User: The target is UDP-N-acetylglucosamine kinase from Alphaproteobacteria.

Target sequence: MAQLWIVAGPNGAGKSTLVERYNPAEPQSLPVVNPDNIHKLYPERGRVYAGREAILQQENHLSSGTSFIIETTLSGQRELQLVKAARSKGYGINFVYVGLPDPSLSIARIAQRVAAGGHHVPSEDVKRRYPRSLTRLAEFIGVADRVYIFDNSSERSRLLLCRVKGRTRKVASQLPSWLKTAVPRAFQKIDRGMSM

Starting nanobody, numbered sequentially along its chain: QVQLVESGGGLVQAGGSLRLSCAASERRFRYYAMGWFRQAPGKEREFVAAISWNGGSTDYADSVKGRFTISRDNNKNTISLQMNSLKPEDTAVYYCAAGLLSRPSPLPSDYPHWGQGTQVTVSS

Computed backbone of the complex, before any changes:
């Protein structure tokens, strides 16, 4: 069964680091579609080109039945359209959200990344995208087969919540306010009984 | 950064064959479409062949169709160019190239990563 992995979160949250850590090396590696990587390699072509190229790569993976990973800020509508297309082709849907407490931390990490030669994102785009990604988080919790939500505000990622096929399996003892606000309370409770 | 190293060039008689190889040092070799380009002295670099990230799609210059075959081995992080029925006009330095593309491309500007090249000489 082919798998779509959606790794989402604000710019600078650590999505690519998490993907690098958990995506195995060749030959088992999953291809990763990330418009920021395309833009980095082709900066003169602009972000519209990078976005269009990312869509073409997603379409190629779906048509070939290939499992793949996308990295996204989850700030637009295209990810729900991708989920619909993937499900119509029999894909399992896996959703990973990497959260930060506010856009200031995202902006600070982007500045460090740019100083090290990395990709720049304007602060106004970060501020605009941050609340949109949290709105979309709530939508994706309901549609994915597996959900993993991380807090990446410190040096180590911390798993906050895990859901599998409609059942909350793990909830951290202390949830940050951005998660409690963004996610309906029904999803924040562990299934009573033997499930943990 | 992607590091590309070509090998397999040399001197061959017209009508003969050579197999070029390109080794990539990149951990995520499967993300990349790959191409072969060539440049003869005093000429511009020209497209030879390209292959998609998974090998499912290929493209060839008209001048090499039916004679050259591009392939890839993602387990060994290599691409190859099998060159048959070689002609003196195939004489050139052959370059391996990599780009983060949805499809094979004949345009050199689509490839940010290049090898140093390997010489192929076809004698009459």
């Amino acid at each position: 069964m082919a798998q779509l992995w959606i790794v989402a979160g604000p710019n600078g949250a650590g999505k690519s680091t998490l993907v690098e850590r958990y995506n195995p090396a060749e030959p088992q590696s999953l291809p990763v579609v990330n418009p920021d990587n395309i833009h980095k390699l082709y900066p003169e072509r602009g972000r519209v080109y990078a976005g269009r190229e990312a869509i073409l790569q997603q379409e190629n993976h779906l048509s070939s039945g290939t499992s793949f990973i996308i990295e996204t800020t989850l700030s637009g509508q295209r990810e729900l359209q991708l989920v619909k297309a993937a499900r119509s082709k029999g894909y399992g849907i896996n959703f990973v959200y990497v959260g930060l407490p506010d856009p200031s931390l995202s902006i600070a990490r982007i500045a460090q990344r740019v100083a090290a030669g990395g990709h720049h994102v304007p602060s106004e785009d970060v501020k605009r995208r941050y609340p949109r990604s949290l709105t979309r988080l709530a939508e994706f919790i309901g549609v994915a087969d597996r959900v993993y939500i991380f807090d990446n505000s410190s040096e180590r990622s911390r798993l906050l919540l895990c859901r599998v096929k409609g059942r909350t399996r793990k909830v951290a003892s202390q949830l940050p306010s951005w998660l409690k606000t963004a996610v309906p309370r029904a999803f924040q409770k562990i299934d009573r009984g033997m499930s943990m | 950064q992607v590091q590309l190293v070509e090998s397999g060039g040399g001197l061959v008689q017209a009508g003969g064959s050579l197999r070029l190889s390109c080794a990539a040092s990149e951990r995520r070799f499967r993300y990349y479409a790959m191409g072969w380009f060539r440049q003869a002295p005093g000429k511009e670099r020209e497209f030879v062949a390209a292959i998609s990230w998974n090998g499912g799609s290929t493209d060839y210059a008209d001048s090499v169709k039916g004679r050259f075959t591009i392939s890839r081995d993602n387990n060994k992080n290599t691409i190859s160019l099998q060159m048959n029925s070689l002609k003196p006009e195939d004489t050139a330095v052959y370059y391996c190239a990599a780009g983060l593309l949805s499809r094979p491309s004949p345009l050199p500007s689509d490839y940010p990563h290049w090898g140093q090249g390997t010489q192929v000489t076809v004698s009459s």

Expert: Every structure and binding effect here comes from computation rather than experiment.

User: The first round is p.Leu100Pro. In the binder's CDR3, Leu100 rests against target Asn37, Ile38 and Leu41, and its backbone hydrogen-bonds to Tyr42. Would switching improve predicted binding?

Expert: No, a large predicted setback, with no reliable pose. Proline lacks an amide hydrogen and restricts the backbone, which may disrupt that bond. The starting design remains the current lead.

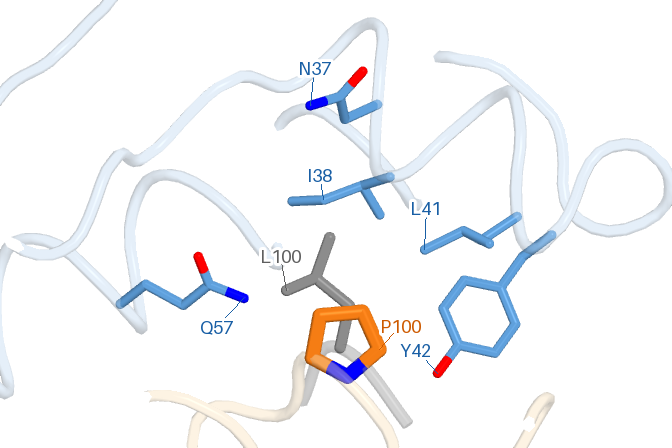
Binder p.Leu100Pro near target Asn37, Ile38, Leu41 and Tyr42, with the old side chain gray, the new one orange and target residues blue. Dashes in these pictures mark polar contacts in a single prediction; a bond that most other predictions lack is treated as absent in the text.

User: CDR3's Ser102 bonds to target Glu53 and Asn60 through its backbone, adds a side-chain bond to Glu53, and touches Leu56 and Gln57. Verdict on p.Ser102Tyr?

Expert: Beneficial, as modelled, so it becomes the current lead. Tyrosine keeps the backbone bond to target Glu53 and the packing but loses the other two bonds. Binder Arg27 gains a salt bridge to target Glu26. The local contacts don't explain the gain.

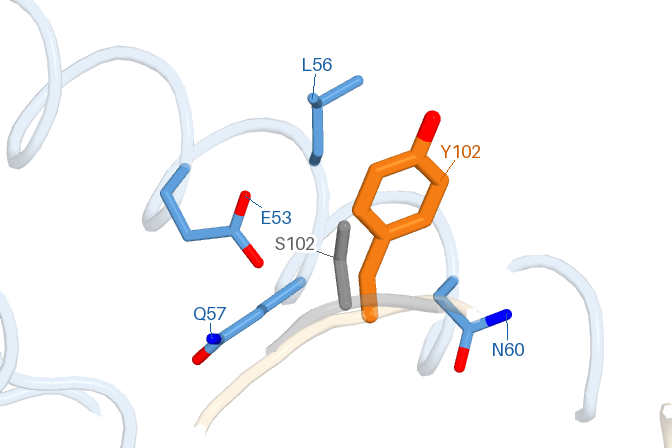
Binder p.Ser102Tyr beside target Glu53, Leu56, Gln57 and Asn60.

User: CDR3's Asp110 makes a salt bridge with target Arg45 and a backbone bond to Tyr42. Describe the binding consequence of p.Asp110Lys.

Expert: A steep predicted decline, with no dependable pose. Lysine probably replaces attraction to target Arg45 with repulsion.

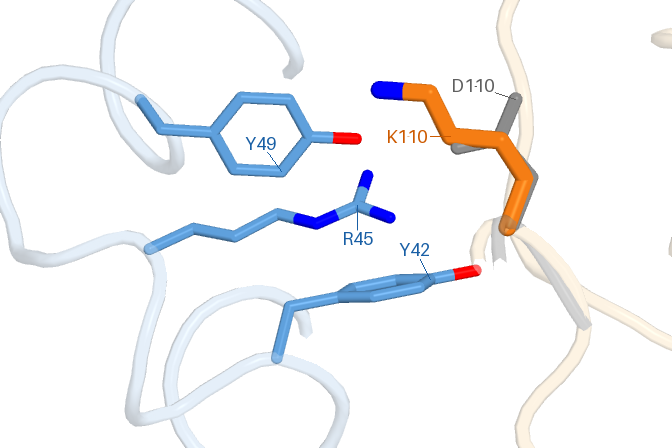
Binder p.Asp110Lys overlaid on the earlier pose, near target Tyr42 and Arg45.

User: Binder Leu100 now touches target Leu41, with backbone bonds to Tyr42 and Gln57. What's the effect of p.Leu100Asp?

Expert: Strongly negative in the prediction, and the pose is uncertain. In this background, trading hydrophobic contact for a charge may cost too much.

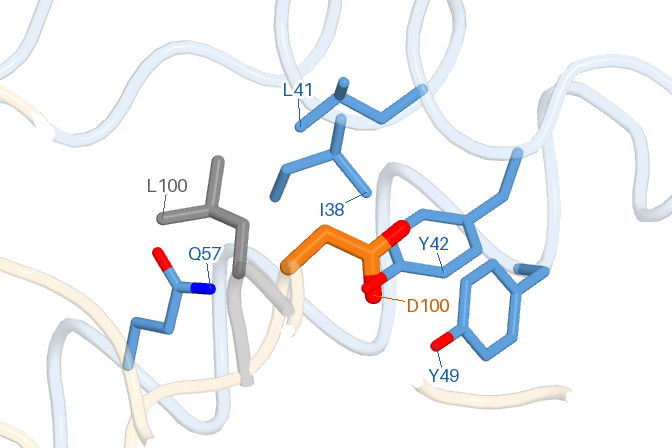
Binder p.Leu100Asp overlaid on the earlier pose, near target Ile38, Leu41, Tyr42 and Gln57.

User: CDR2's Trp53 lies against target His61 and Thr66. Would dropping p.Trp53His from the panel mean missing a better binder?

Expert: No, drop it; predicted binding falls sharply. Histidine reaches only target His61, suggesting the larger ring is needed to span this patch. Binder Arg27 and Tyr31 also lose polar contacts, although Arg28 gains a salt bridge to target Glu20.

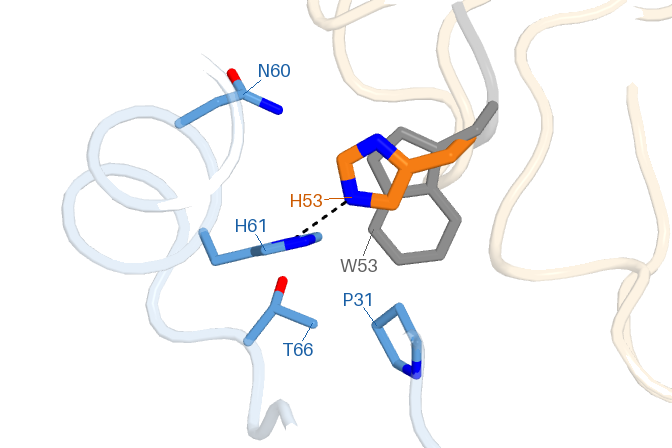
Binder p.Trp53His beside target His61 and Thr66.

User: CDR1's Arg30 only grazes target Ala25 and Ser29. Would p.Arg30Ser improve on the current lead?

Expert: No, a predicted setback. Serine brushes target Gln28 and Ser29. Despite some new contacts elsewhere, binder Arg27 loses its bridge to target Glu26, and binder Tyr31 its bonds to target Ser29. The cost may come from the loop shifting.

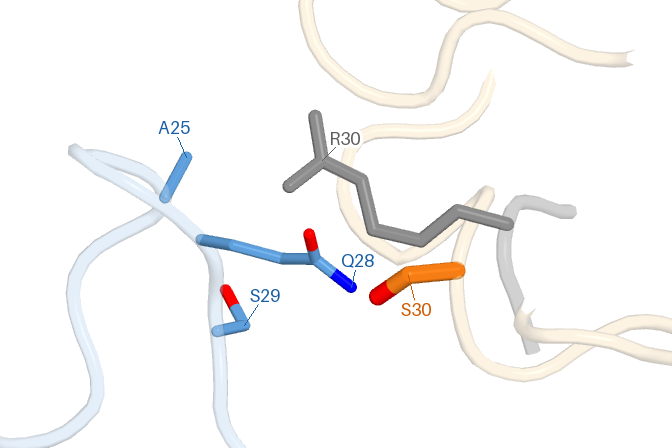
Binder p.Arg30Ser near target Ala25, Gln28 and Ser29.

User: This round combines p.Leu101Val, p.Tyr102Ser and p.Asp110Glu in CDR3. Leu101 skims target Tyr42, Tyr49, Glu53 and Gln57; Tyr102 contacts target Glu53, Leu56 and Gln57; Asp110 holds target Tyr42 and Arg45. Verdict?

Expert: Predicted to be highly detrimental, with no trustworthy pose. Glutamate keeps the charge but may be too long for the salt bridge, though no single mutation can be blamed.

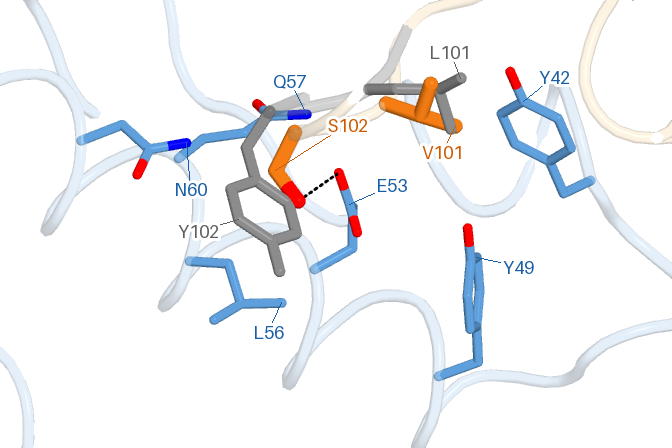
Binder p.Leu101Val and p.Tyr102Ser near target Tyr42, Tyr49, Glu53 and Gln57.

User: CDR1's Arg27 touches target Ala25 and forms a salt bridge with Glu26. How would you sum up p.Arg27Tyr?

Expert: A large predicted decline, without a settled pose. Tyrosine lacks the positive charge that probably suits this acidic stretch of the target.

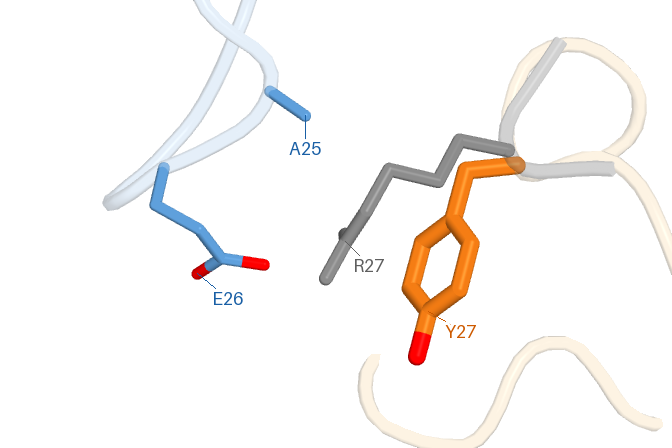
Binder p.Arg27Tyr overlaid on the earlier pose, near target Ala25 and Glu26.

User: Next come p.Tyr31Ser, p.Ala33Val and p.Leu100Asp together. CDR1's Tyr31 bonds to target Ser29 and touches Leu30 and Pro31. Binder Ala33 has no stable contact, and Leu100 meets target Leu41, Tyr42 and Gln57. What's the effect?

Expert: Positive, as computed, and all three enter the current lead. Binder Ser31 touches target Pro31 and bonds to Val32's backbone, while binder Val33 makes no lasting contact. Binder Asp100 keeps the backbone bonds, packs against target Ile38, and hydrogen-bonds to Asn37 and Gln57. Binder Tyr32 also bonds to target Asn37, though Arg27 loses its salt bridge.

Since Asp100 alone fared badly, the CDR1 changes may let it settle among polar partners. The credit belongs to the combination.

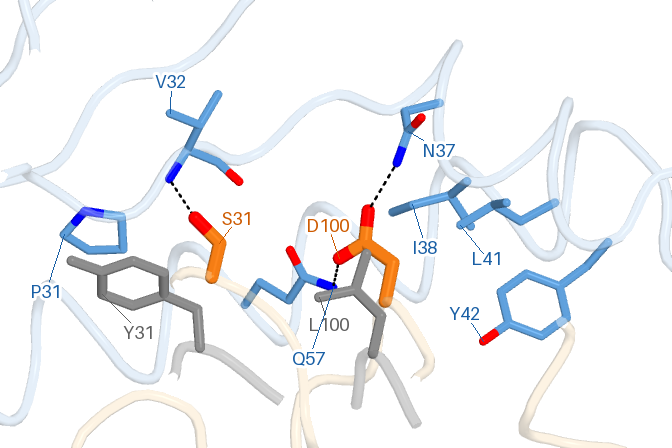
Binder p.Leu100Asp and p.Tyr31Ser with target Pro31, Val32, Asn37 and Gln57.

User: Consider p.Arg30Tyr, p.Asp100Glu and p.Ser109Asn. Binder Arg30 now bonds to target Ser29, Asp100 to target Asn37, Tyr42 and Gln57, and CDR3's Ser109, through its backbone, to target Arg45. Would I miss a better binder by skipping this?

Expert: No, binding is expected to be much weaker. Binder Tyr30 lies along target Ser29 to Val32 without the hydrogen bond, and binder Asn109 keeps its backbone bond. Binder Glu100 loses both side-chain bonds, and Tyr32 lets go of target Asn37. The longer acid may fit poorly, but its effect isn't isolated.

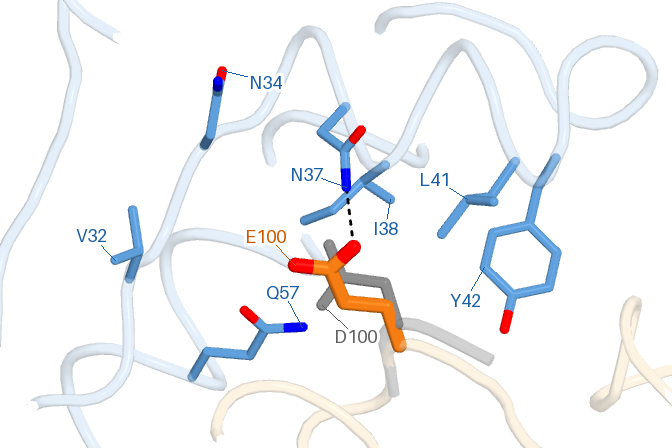
Binder p.Asp100Glu near target Asn37, Ile38, Leu41 and Gln57.

User: Binder Tyr102 now makes backbone bonds to target Glu53 and Asn60, and packs against Glu53, Leu56 and Gln57. Would reverting with p.Tyr102Ser improve things?

Expert: No, it's predicted to be a lateral change, so tyrosine stays. Serine keeps both backbone bonds and most packing, and adds a bond to target Glu53. The ring's earlier advantage apparently depends on the surrounding sequence.

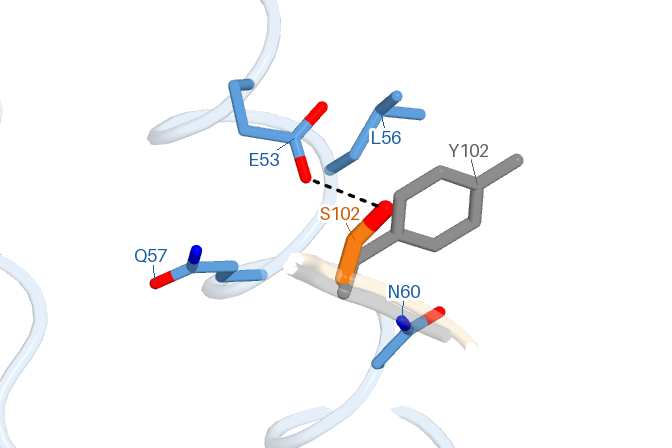
Binder p.Tyr102Ser beside target Glu53, Leu56, Gln57 and Asn60.

User: CDR3's His113 sits against target Leu41. Verdict on p.His113Ile?

Expert: Beneficial in the model, and it joins the current lead. Isoleucine touches the same target leucine, and a nonpolar side chain plausibly suits that partner better than a polar ring.

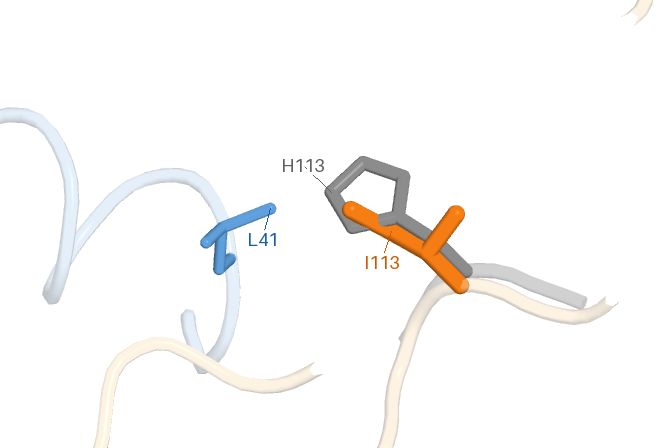
Binder p.His113Ile beside target Leu41.

User: Take p.Asp100Glu, p.Tyr102Arg and p.Ser109Glu. Binder Asp100 bonds to target Asn37, Tyr42 and Gln57, Tyr102 to target Glu53 and Asn60, and Ser109 to target Arg45. What's the consequence?

Expert: A severe predicted decline, with no convincing pose. Placing opposite charges near target Glu53 and Arg45 isn't enough. Both variants carrying binder Glu100 fare badly, which casts suspicion on it without proving the case.

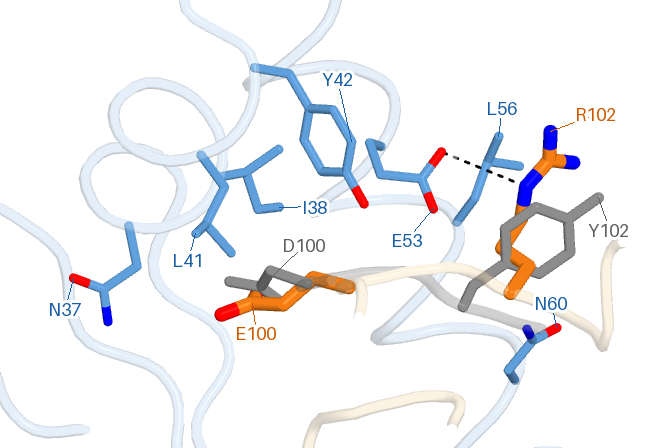
Binder p.Asp100Glu and p.Tyr102Arg near target Asn37, Tyr42, Glu53 and Asn60.

User: Now p.Ser31Leu, p.Asp100His and p.Leu101Ser. Binder Ser31 contacts target Pro31 and Val32, Asp100's side chain bonds to target Asn37 and Gln57, and Leu101 lightly touches that helical face. What's the effect?

Expert: Strongly negative, by prediction. Binder Leu31 and His100 still pack but lose their side-chain hydrogen bonds, and Ser101 remains marginal. Binder Tyr32 again releases target Asn37. Packing probably cannot replace this polar network, though the three effects can't be separated.

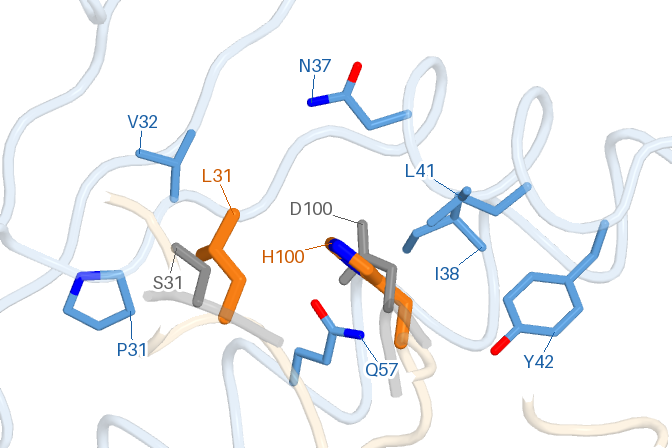
Binder p.Asp100His and p.Ser31Leu near target Pro31, Val32, Asn37 and Gln57.

User: Another round has p.Arg27Leu, p.Tyr32Ser and p.Asp100Tyr. Binder Arg27 now bonds to target Ser29 and the backbones of Glu20 and Asn23. Binder Tyr32 touches target Leu41 and, like Asp100, bonds to target Asn37. Would discarding this lose a better binder?

Expert: No, modelled binding drops steeply. Binder Leu27 and Ser32 make no stable contacts. Binder Tyr100 reaches the backbone of target Val32 and Asn34 but no longer bonds to Asn37. Its new contacts probably cannot offset the combined losses.

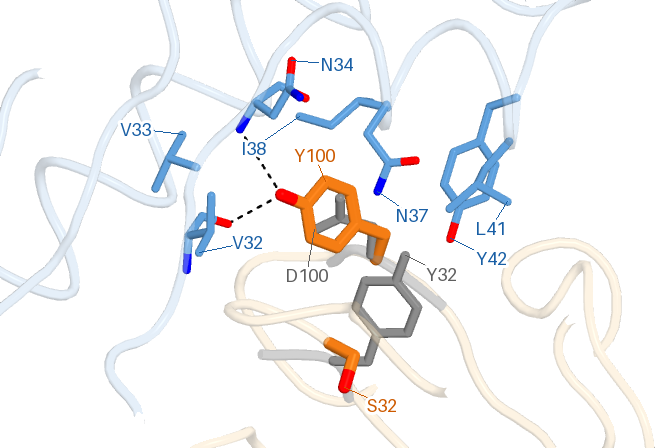
Binder p.Asp100Tyr and p.Tyr32Ser near target Val32, Asn34, Asn37 and Leu41.

User: Binder Tyr102 still bonds to target Glu53 and Asn60 and leans on Leu56 and Gln57. Would p.Tyr102Thr improve on the current lead?

Expert: No, a predicted setback. Threonine bonds to target Glu53 and touches Asn60, but loses the backbone bond to Asn60 and the packing against Leu56 and Gln57. Since serine is tolerated, branching near the backbone is a likelier cause than small size.

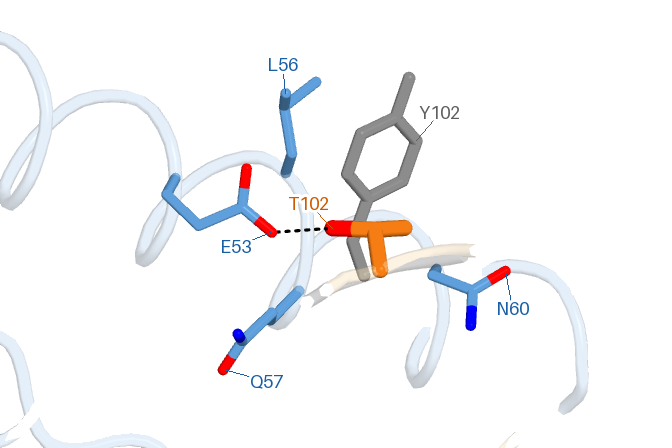
Binder p.Tyr102Thr beside target Glu53, Leu56, Gln57 and Asn60.

User: Which design comes out best, and what does this target want?

Expert: The best carries p.Tyr31Ser, p.Ala33Val, p.Leu100Asp, p.Ser102Tyr and p.His113Ile. It is predicted to bind far better than the start, with a confidently modelled interface.

Final sequence: QVQLVESGGGLVQAGGSLRLSCAASERRFRSYVMGWFRQAPGKEREFVAAISWNGGSTDYADSVKGRFTISRDNNKNTISLQMNSLKPEDTAVYYCAAGDLYRPSPLPSDYPIWGQGTQVTVSS

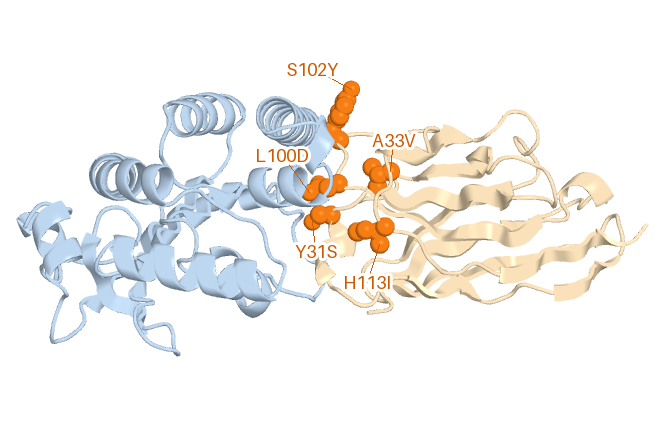
The final complex, with the target pale blue, the binder pale orange and side chains that differ from the start as orange spheres.

The predictions favor a CDR3 held by backbone hydrogen bonds to target Tyr42, Arg45, Glu53, Gln57 and Asn60. Binder position 100 does well with aspartate bonding to target Asn37 and Gln57, but only alongside the Ser31 and Val33 pair. Binder Asp110 supplies a short acid for target Arg45, position 102 accepts tyrosine or serine, and nonpolar Ile113 joins Pro112 against target Leu41.

In the other loops, they favor keeping binder Arg27 and Arg30 for polar contacts around target Ser29, Tyr32 for target Asn37 and Leu41, and the broad Trp53 ring for target Pro31, His61 and Thr66.

They disfavor proline at binder position 100, lysine at 110, threonine at 102, histidine at 53 and loss of either arginine. Larger replacements for Asp100 also look unpromising, although they appear only in combinations.